Heavy and Light Chains on a DUF6869 Domain, One Replacement at a Time

Our target is a DUF6869 domain-containing protein from the PVC group of bacteria, and the chain shown may be just one domain of it. The binder is an antibody Fv, a heavy-chain and a light-chain variable domain. Nobody has measured binding here: the structures and the effects I describe all come out of a prediction model. Residues are numbered sequentially along each chain shown.

Target sequence: MENANQIKKVSTLVDAWFAGEHTMFDSCTEEPEIAWQAILEISQRDLTDEQRALLAGGPLETLLSWHGGSFIDRVVDEAKRSPRFRHLLGGVWRQDMPEEIWERIIKLRKDVW

Starting heavy-chain and light-chain sequences: VH: EVQLVESGGGLVQPGGSLRLSCAASGFPLSLVYMSWVRQAPGKGLEWVSVIDYGGSTSYADSVKGRFTISRHNSKNTLYLQMNSLRAEDTAVYYCARMLLGFDVWGQGTTVTVSS VL: DIVMTQSPSFLSASVGDRVTITCRASQGIFNDLAWYQQKPGKAPKLLIYAASKRLSGVPSRFSGSGSGTEFTLTISSLQPEDFATYYCQQSFDTFLLTFGQGTKLEIK

The two are predicted to dock like this:
């Protein structure tokens, strides 16, 4: 029951994102596990460069800025495993991201890219 | 379809204030970084300010403390409040979308600061 | 601050020539580099992003290369409409974006 509800929430976010709706910021800040799953699913689709930049500079960056401590290990692991996710992560900017989180991303770009 | 239109430029005396507007159409400006970039007569491009997806802002040192970038999401409009204007602020001011670099620019609005 | 230095500041060339403009960053910026074209009285136009990716609609004679601290914009065969001022810009530090000083490309 709870897994089915979460799957529905993720599916709703993914559909809304492709429709151009503004729903993902609140999920990134308030329901980060749901947002993470949506970002993962979107990242595996055949995205245009514009779509990839929108996902990276919006939802993914927001997730890292607000919840980086909880997600940075998973982000690093996914970037090592998935060329598509690695390509997405290259579009994330520092902005107001915590220094320790940003340093992990820079180290990843240096070591794996 | 994707368009940025600046307005609010004009002639103002040193120490004066001016508010620039940038109306966006064809995309929600709240989903991307938005910037102001200026160009003094006969000079190069100078970045002025940015507002990101979450509303965080940053400014060039030359304008910090005097200029304020903001946005009104429901009006899809970006603003630049310019206070304590100086002669060196004379320029064409562009708003620009930051997505794949500055991939969409307005036509610019001219600010002239002169006695 | 990340200082972007373009070379040359002025370039004179003929239609059909191959030209190369260089941009140097004062620190490593990976591939977070864009190239812009600006004609008099007009807004800048994005040509190249991520150091080497051509924006849709930009002619194939424009190419970008480089990473780290040194980048180039190459125009393989100049056309009359390519005479303009060119700027590079780093987006590595989005809280302090900076442009190169510009390269004016003039007809010889």
């Amino acid at each position: 029951m709870e897994n089915a509800n979460q799957i529905k929430k993720v599916s709703t976010l993914v559909d809304a994102w492709f429709a151009g709706e503004h729903t993902m910021f609140d999920s990134c800040t308030e329901e980060p596990e749901i947002a993470w799953q949506a970002i993962l699913e979107i990242s595996q689709r055949d995205l245009t460069d514009e779509q990839r930049a929108l996902l990276a500079g919006g939802p993914l960056e927001t997730l890292l800025s607000w919840h980086g401590g909880s997600f940075i290990d998973r982000v690093v692991d996914e970037a090592k495993r998935s060329p598509r996710f690695r390509h997405l992560l290259g579009g994330v900017w520092r902005q107001d991201m915590p220094e320790e989180i940003w340093e992990r991303i820079i180290k990843l770009r240096k070591d794996v890219w | 379809e994707v368009q940025l239109v600046e307005s609010g430029g004009g002639l103002v005396q040193p120490g004066g204030s001016l508010r620039l507007s940038c109306a966006a159409s064809g995309f929600p400006l709240s989903l991307v970084y938005m910037s102001w970039v200026r160009q003094a007569p006969g000079k190069g491009l100078e970045w002025v300010s940015v507002i990101d997806y979450g509303g965080s802002t940053s400014y060039a040192d030359s304008v910090k403390g005097r200029f304020t970038i903001s946005r009104h999401n429901s009006k899809n409009t970006l603003y630049l409040q310019m206070n304590s204007l100086r002669a060196e602020d004379t320029a064409v001011y562009y708003c620009a979308r930051m997505l794949l670099g500055f991939d969409v620019w307005g036509q610019g609005t001219t600010v002239t600061v002169s006695s | 601050d990340i200082v972007m230095t373009q070379s040359p500041s002025f370039l004179s060339a003929s239609v059909g020539d191959r030209v190369t403009i260089t941009c140097r960053a004062s620190q490593g910026i990976f591939n977070d580099l864009a190239w812009y074209q600006q004609k008099p009285g007009k807004a800048p136009k994005l040509l190249i992003y991520a150091a080497s990716k051509r924006l849709s609609g930009v002619p194939s004679r424009f190419s970008g290369s480089g990473s780290g601290t040194e980048f180039t914009l190459t125009i393989s065969s100049l056309q009359p409409e390519d005479f303009a001022t060119y700027y590079c810009q780093q987006s590595f530090d989005t809280f302090l974006l900076t442009f190169g000083q510009g390269t004016k490309l003039e007809i010889k």

The modelled site is mostly helical, with a loop running through it. It offers greasy and aromatic surface at target Phe25, Leu54, Trp93 and Ile106, acids at target Asp49, Glu50, Glu61 and Asp96, and a basic patch at target Arg109 and Lys110. In the starting model the heavy chain covers the acids and the light chain reaches the basic patch, with both meeting at target Trp93. Each step begins from the best design so far, so try guessing each outcome as we go.

1. The first step pairs heavy-chain Y33F, in CDR-H1, with heavy-chain R97I, in CDR-H3. Tyr33 hydrogen-bonds to target Glu61 and rests against target Trp93, while Arg97 only grazes target Glu50. The double substitution is predicted to reduce affinity for the target sharply, so neither replacement is kept. The model finds no trustworthy placement for the variant, so its new contacts can't be read. Both replacements remove polar groups facing acids, which may be the trouble, but the two can't be separated.

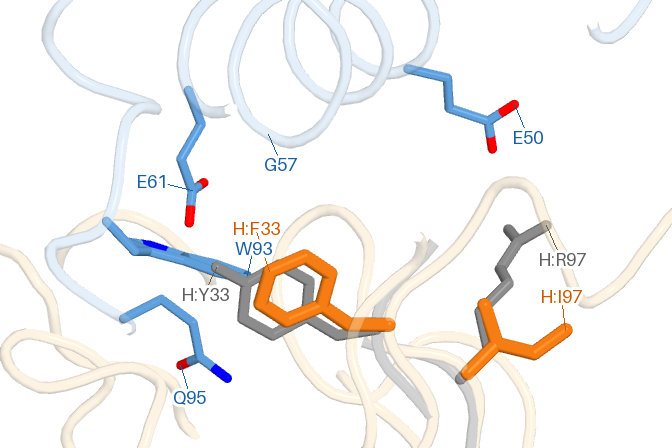
Heavy-chain Y33F and R97I laid onto the earlier design's pose, old side chains gray, new ones orange, and target residues including Glu50, Glu61 and Trp93 blue. In every panel, a dashed line is a polar contact in that particular model; the description keeps to bonds found in a majority of the models.

2. Next come heavy-chain M98L, in CDR-H3, and light-chain F30I, in CDR-L1. Met98 lies against target Trp93; Phe30 lies against target Ile106, Arg109 and Lys110. This variant probably binds more strongly, by the model's estimate, and both replacements are carried forward. Leu98 stays on Trp93, and Ile30 keeps Arg109 and Lys110. Light-chain Ser91 now also meets Trp93. Both new side chains remain greasy, which may suit these surfaces, though the gain belongs to the pair.

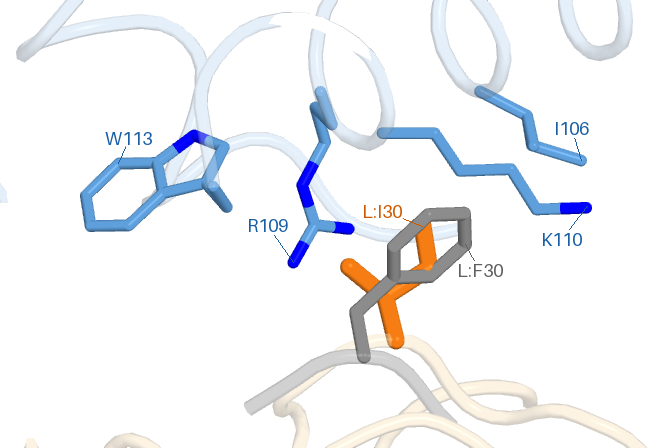
Light-chain F30I near target Ile106, Arg109, Lys110 and Trp113.

3. Now heavy-chain D52E, in CDR-H2, joins heavy-chain L98I. Asp52 has only a light touch on target Gln95, and Leu98 sits on target Trp93. The binder is changed by D52E and L98I; what follows for predicted binding is no net effect, and the best design so far stands. Glu52 reaches Gln95 more fully but also comes near target Glu61, a like charge. That may offset any gain, while Ile98 simply holds its place on Trp93.

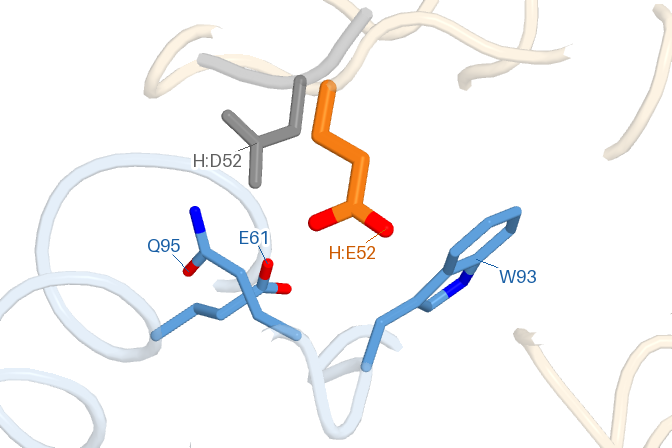
Heavy-chain D52E near target Glu61, Trp93 and Gln95.

4. Four replacements arrive together: heavy-chain L29I in CDR-H1 and S56K in CDR-H2, with light-chain S91D and T94P in CDR-L3. Leu29 and Ser56 have no lasting contact with the target; Ser91 and Thr94 both lie against target Trp93. Together they leave the binder's predicted hold on the target tighter than that of the best design so far, and all four are kept. Lys56 forms a salt bridge with target Asp96, Asp91 adds a hydrogen bond from its own backbone to Trp93, and Pro94 stays against that ring. Opposite charges at Lys56 and Asp96 plausibly help, but no single replacement can claim the credit.

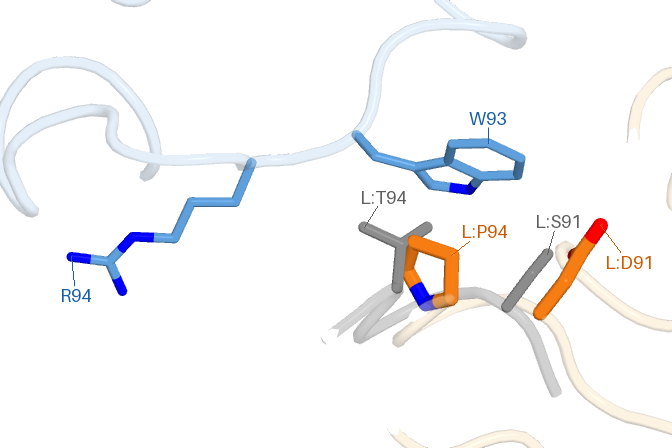
Light-chain T94P and S91D near target Trp93 and Arg94.

5. This step takes heavy-chain Y53L, in CDR-H2, with heavy-chain L98I again. Tyr53 spreads over target Phe25, Gly57, Gly58 and Glu61 and hydrogen-bonds to Glu61; Leu98 is on target Trp93. The binder carrying both is predicted to underperform the best design so far by a wide margin, and neither is kept. Leu53 retains only faint contact with Gly57, Gly58 and Gln95, while Ile98 still covers Trp93. Since L98I made little difference beside D52E, suspicion leans towards the lost aromatic ring and hydroxyl of Tyr53, without proof.

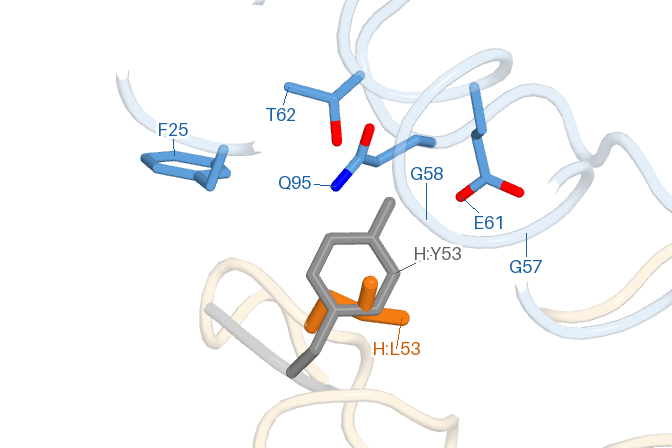
Heavy-chain Y53L near target residues including Phe25, Gly58, Glu61 and Gln95.

6. Heavy-chain V32I, in CDR-H1, is combined with light-chain F92N, in CDR-L3. Val32 skims target Leu54, and Phe92 skims target Trp93. V32I with F92N — the predicted call: much worse. Both are dropped. The new residues make the same faint contacts as the old, so the contacts don't account for the size of the fall. Swapping a greasy ring for a polar amide is one possible cause.

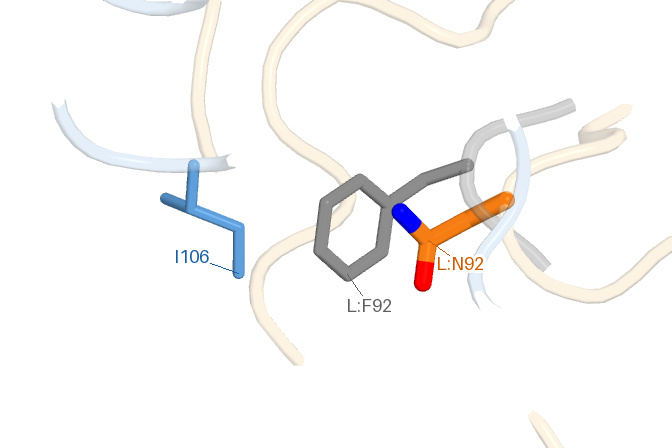
Light-chain F92N near target Ile106.

7. Here heavy-chain L98M restores the starting residue, alongside light-chain D32E in CDR-L1. Leu98 rests on target Trp93, and Asp32 forms a salt bridge with target Arg109. The pair is predicted to reduce affinity for the target by a large amount, and the best design so far is unchanged. Glu32 keeps the salt bridge, but Met98 has only slight contact with Trp93, and heavy-chain Leu100 loses target Asp49. The weaker cover on Trp93 may contribute; the longer acid can't be cleared.

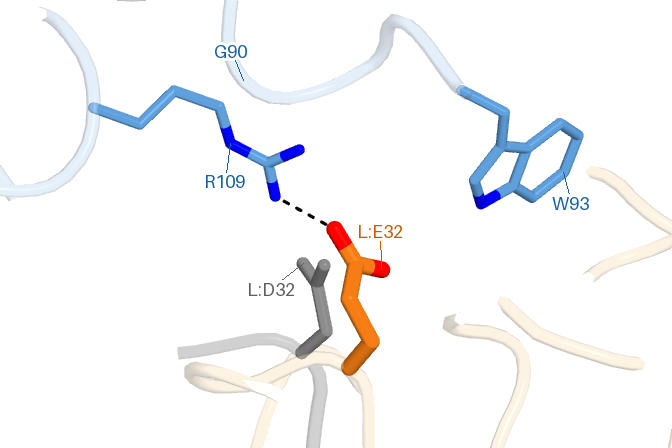
Light-chain D32E near target Gly90, Trp93 and Arg109.

8. Heavy-chain L31I, in CDR-H1, comes with heavy-chain G54A, in CDR-H2. Leu31 lies against target His22 and Phe25; Gly54 makes no steady contact. This variant probably binds more strongly, again as a prediction, and both replacements go forward. Ile31 keeps His22 and Phe25 and adds target Leu54, while Ala54 still touches nothing consistently. Greasy contact with Leu54 is a reasonable explanation, though Ala54 could matter indirectly.

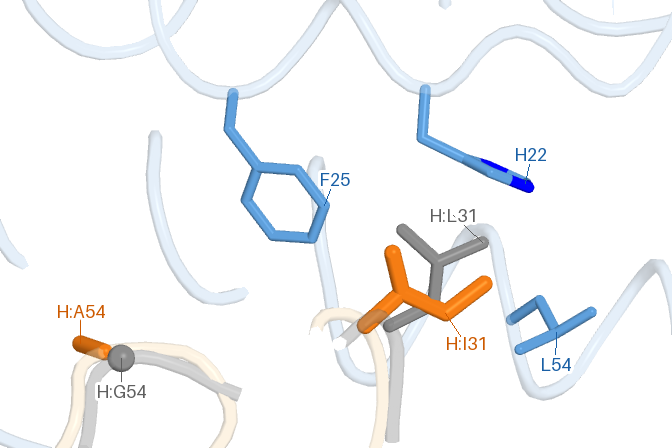
Heavy-chain L31I and G54A near target His22, Phe25 and Leu54.

9. Heavy-chain D52N, in CDR-H2, is paired with heavy-chain F102L, in CDR-H3. Asp52 hydrogen-bonds to target Gln95; Phe102 has no steady contact. The binder is changed by D52N and F102L, and what follows for predicted binding is enhancement. Both are carried forward. Asn52 now makes only slight contact with Gln95, but heavy-chain Lys56 hydrogen-bonds to the backbone of Gln95, and heavy-chain Leu99 gains target Glu50. Removing a negative charge from an acidic neighborhood may help, though Leu102 shares the credit.

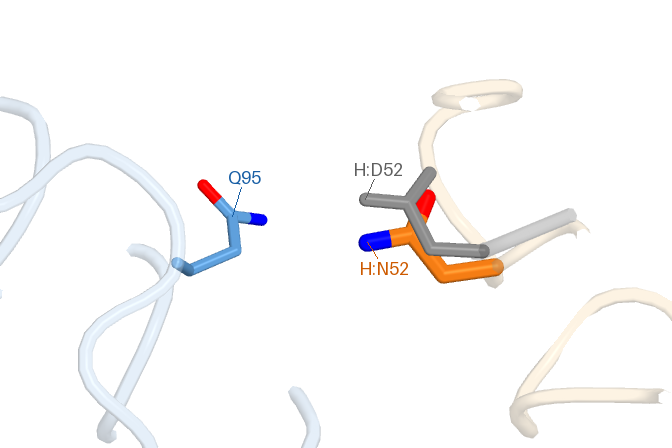
Heavy-chain D52N near target Gln95.

10. Heavy-chain Y33D is joined by light-chain I30E. Tyr33 hydrogen-bonds to target Glu61 and lies on target Trp93; Ile30 lies on target Ile106, Arg109 and Lys110. Together they leave the predicted hold far looser than that of the best design so far, and neither is kept. The model gives no dependable placement to read. An acid at heavy-chain 33 would lack Tyr's ring and face Glu61 with like charge, a likely but unisolated problem.

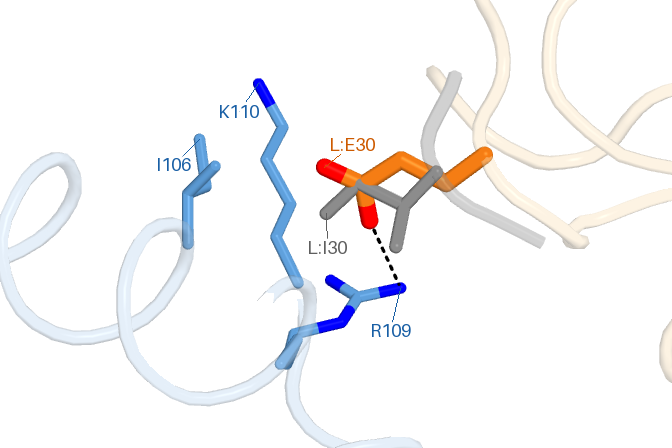
Light-chain I30E near target Ile106, Arg109 and Lys110.

11. Four more replacements: heavy-chain Y33N and L100W, light-chain D91T and F92V. Tyr33 holds target Glu61 and Trp93, Leu100 meets target Asp49, Asp91 contacts Trp93 and bonds to it through its own backbone, and Phe92 lies on target Trp102. The binder carrying all four is predicted to underperform the best design so far heavily, and all are discarded. The placement is again unreliable. Losing two aromatic side chains while adding a bulky one may be too much change, but the blame can't be divided.

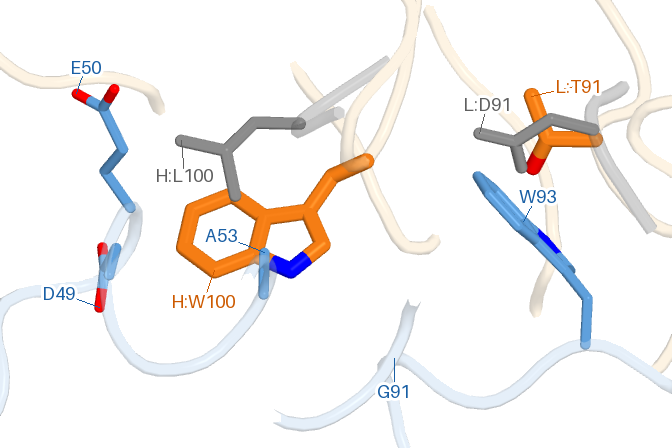
Heavy-chain L100W and light-chain D91T laid onto the earlier design's pose, near target residues including Asp49, Glu50 and Trp93.

12. Light-chain K53S and L55Y both fall in CDR-L2. Lys53 hydrogen-bonds to target His87, and Leu55 has no steady contact. K53S with L55Y — the predicted call: no difference. The best design so far keeps its Lys and Leu. Neither Ser53 nor Tyr55 settles against the target, which suggests that the His87 bond contributes little.

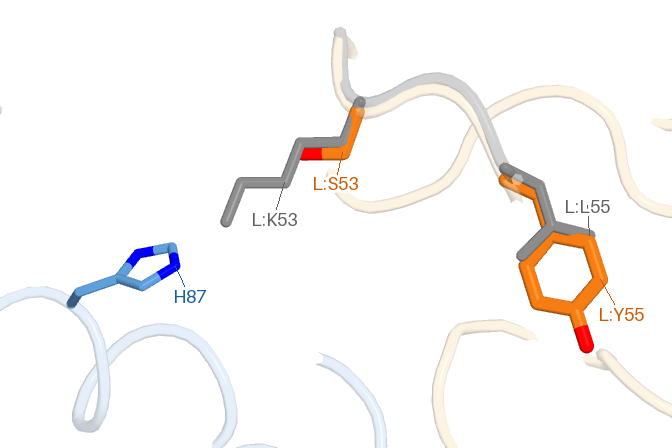
Light-chain K53S and L55Y near target His87.

13. Light-chain K53T is now tried with light-chain D91I. Lys53 again bonds to target His87, and Asp91 lies on target Trp93 with its backbone hydrogen bond. The pair is predicted to be neutral with respect to affinity for the target, and neither is adopted. Thr53 just reaches target Asp49. Ile91 keeps both the contact and the backbone bond to Trp93, so the acid itself may not be essential there.

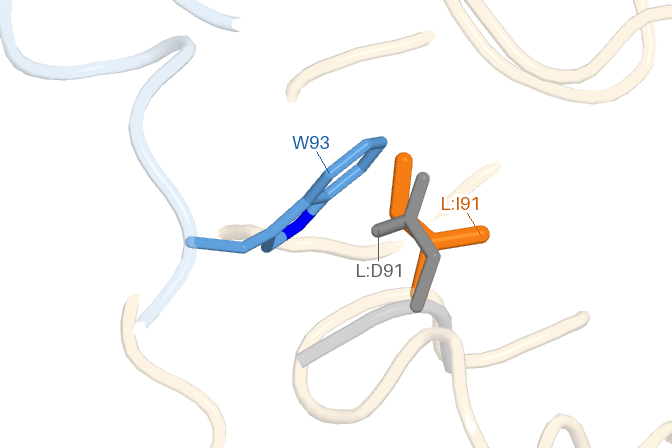
Light-chain D91I near target Trp93.

14. Heavy-chain Y33F and L98I combine with light-chain D91E and F95I. Tyr33 bonds to target Glu61 and covers target Trp93, Leu98 and Asp91 also meet Trp93, and Phe95 grazes target Gln95. This variant probably binds far less strongly, the model says, and all four are dropped. Phe33 still lies on Glu61 and Trp93 but without the hydrogen bond; Ile98 holds Trp93; Glu91 and Ile95 lose steady contact. The missing hydroxyl at 33 and the lost contact at 91 are both plausible causes.

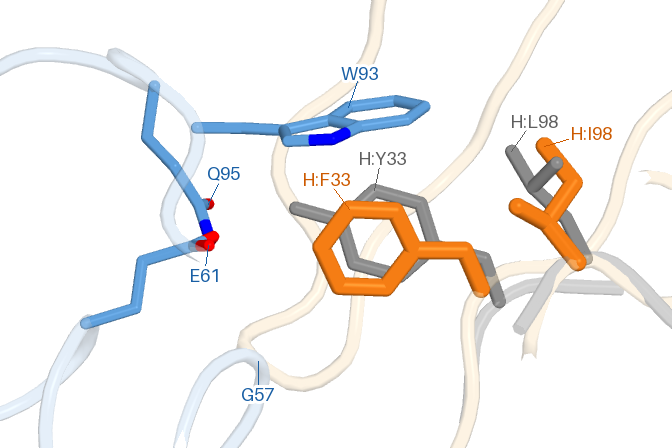
Heavy-chain Y33F and L98I near target Gly57, Glu61, Trp93 and Gln95.

15. Finally, heavy-chain I31Y meets heavy-chain L99W. Ile31 lies against target His22, Phe25 and Leu54; Leu99 lies against target Glu50, Ala53 and Leu54. The binder is changed by I31Y and L99W, and what follows for predicted binding is marked impairment. Neither is kept, and no reliable placement emerges. Two larger side chains may crowd a surface that compact ones fit, but that remains an inference.

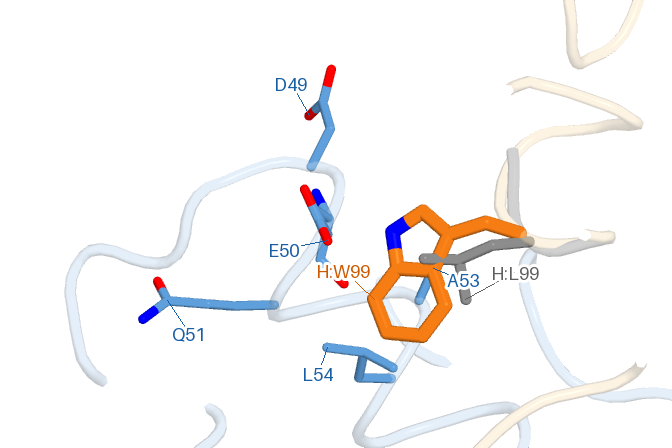
Heavy-chain L99W laid onto the earlier design's pose, near target residues including Glu50, Ala53 and Leu54.

The best design overall is therefore the one reached at step 9, predicted to bind far better than the start.

Final heavy-chain and light-chain sequences: VH: EVQLVESGGGLVQPGGSLRLSCAASGFPISIVYMSWVRQAPGKGLEWVSVINYAGKTSYADSVKGRFTISRHNSKNTLYLQMNSLRAEDTAVYYCARLLLGLDVWGQGTTVTVSS VL: DIVMTQSPSFLSASVGDRVTITCRASQGIINDLAWYQQKPGKAPKLLIYAASKRLSGVPSRFSGSGSGTEFTLTISSLQPEDFATYYCQQDFDPFLLTFGQGTKLEIK

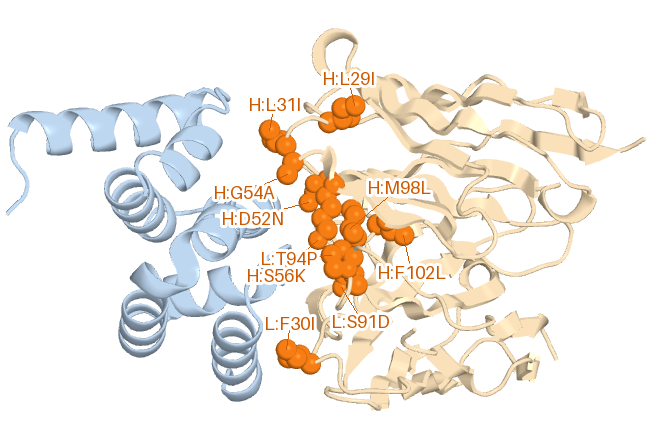
The whole final complex, target pale blue and binder pale orange, with side chains that differ from the start as orange spheres.

So what does this target want from a binder? The predictions favor a heavy chain with compact greasy residues at 31, 98, 99 and 100: Ile31 against target His22, Phe25 and Leu54, Leu98 on Trp93, Leu99 on Ala53 and Leu54, and Leu100 by Asp49. Ile seems tolerable at 98; Met looks doubtful, and so does Trp at 99 or 100, though each was tested in company. Keep Tyr at heavy-chain 33 and 53, where a ring and a hydroxyl serve Trp93, Glu61 and their neighbors. Every departure from Tyr33 came with a large predicted loss, always alongside other changes. Lys56 suits Asp96, and Asn52 seems preferable to an acid.

On the light chain, the predictions favor a greasy Ile30 beside Ile106 and the basic patch, Asp32 for Arg109, Phe92 near Trp102, and Pro94 against Trp93. Position 91 works largely through its backbone and accepts Asp or Ile, while Glu is suspect. Position 53 appears forgiving. Above all, avoid placing new acids near Glu61 and Asp96, and be wary of trading the key aromatics for small or polar side chains.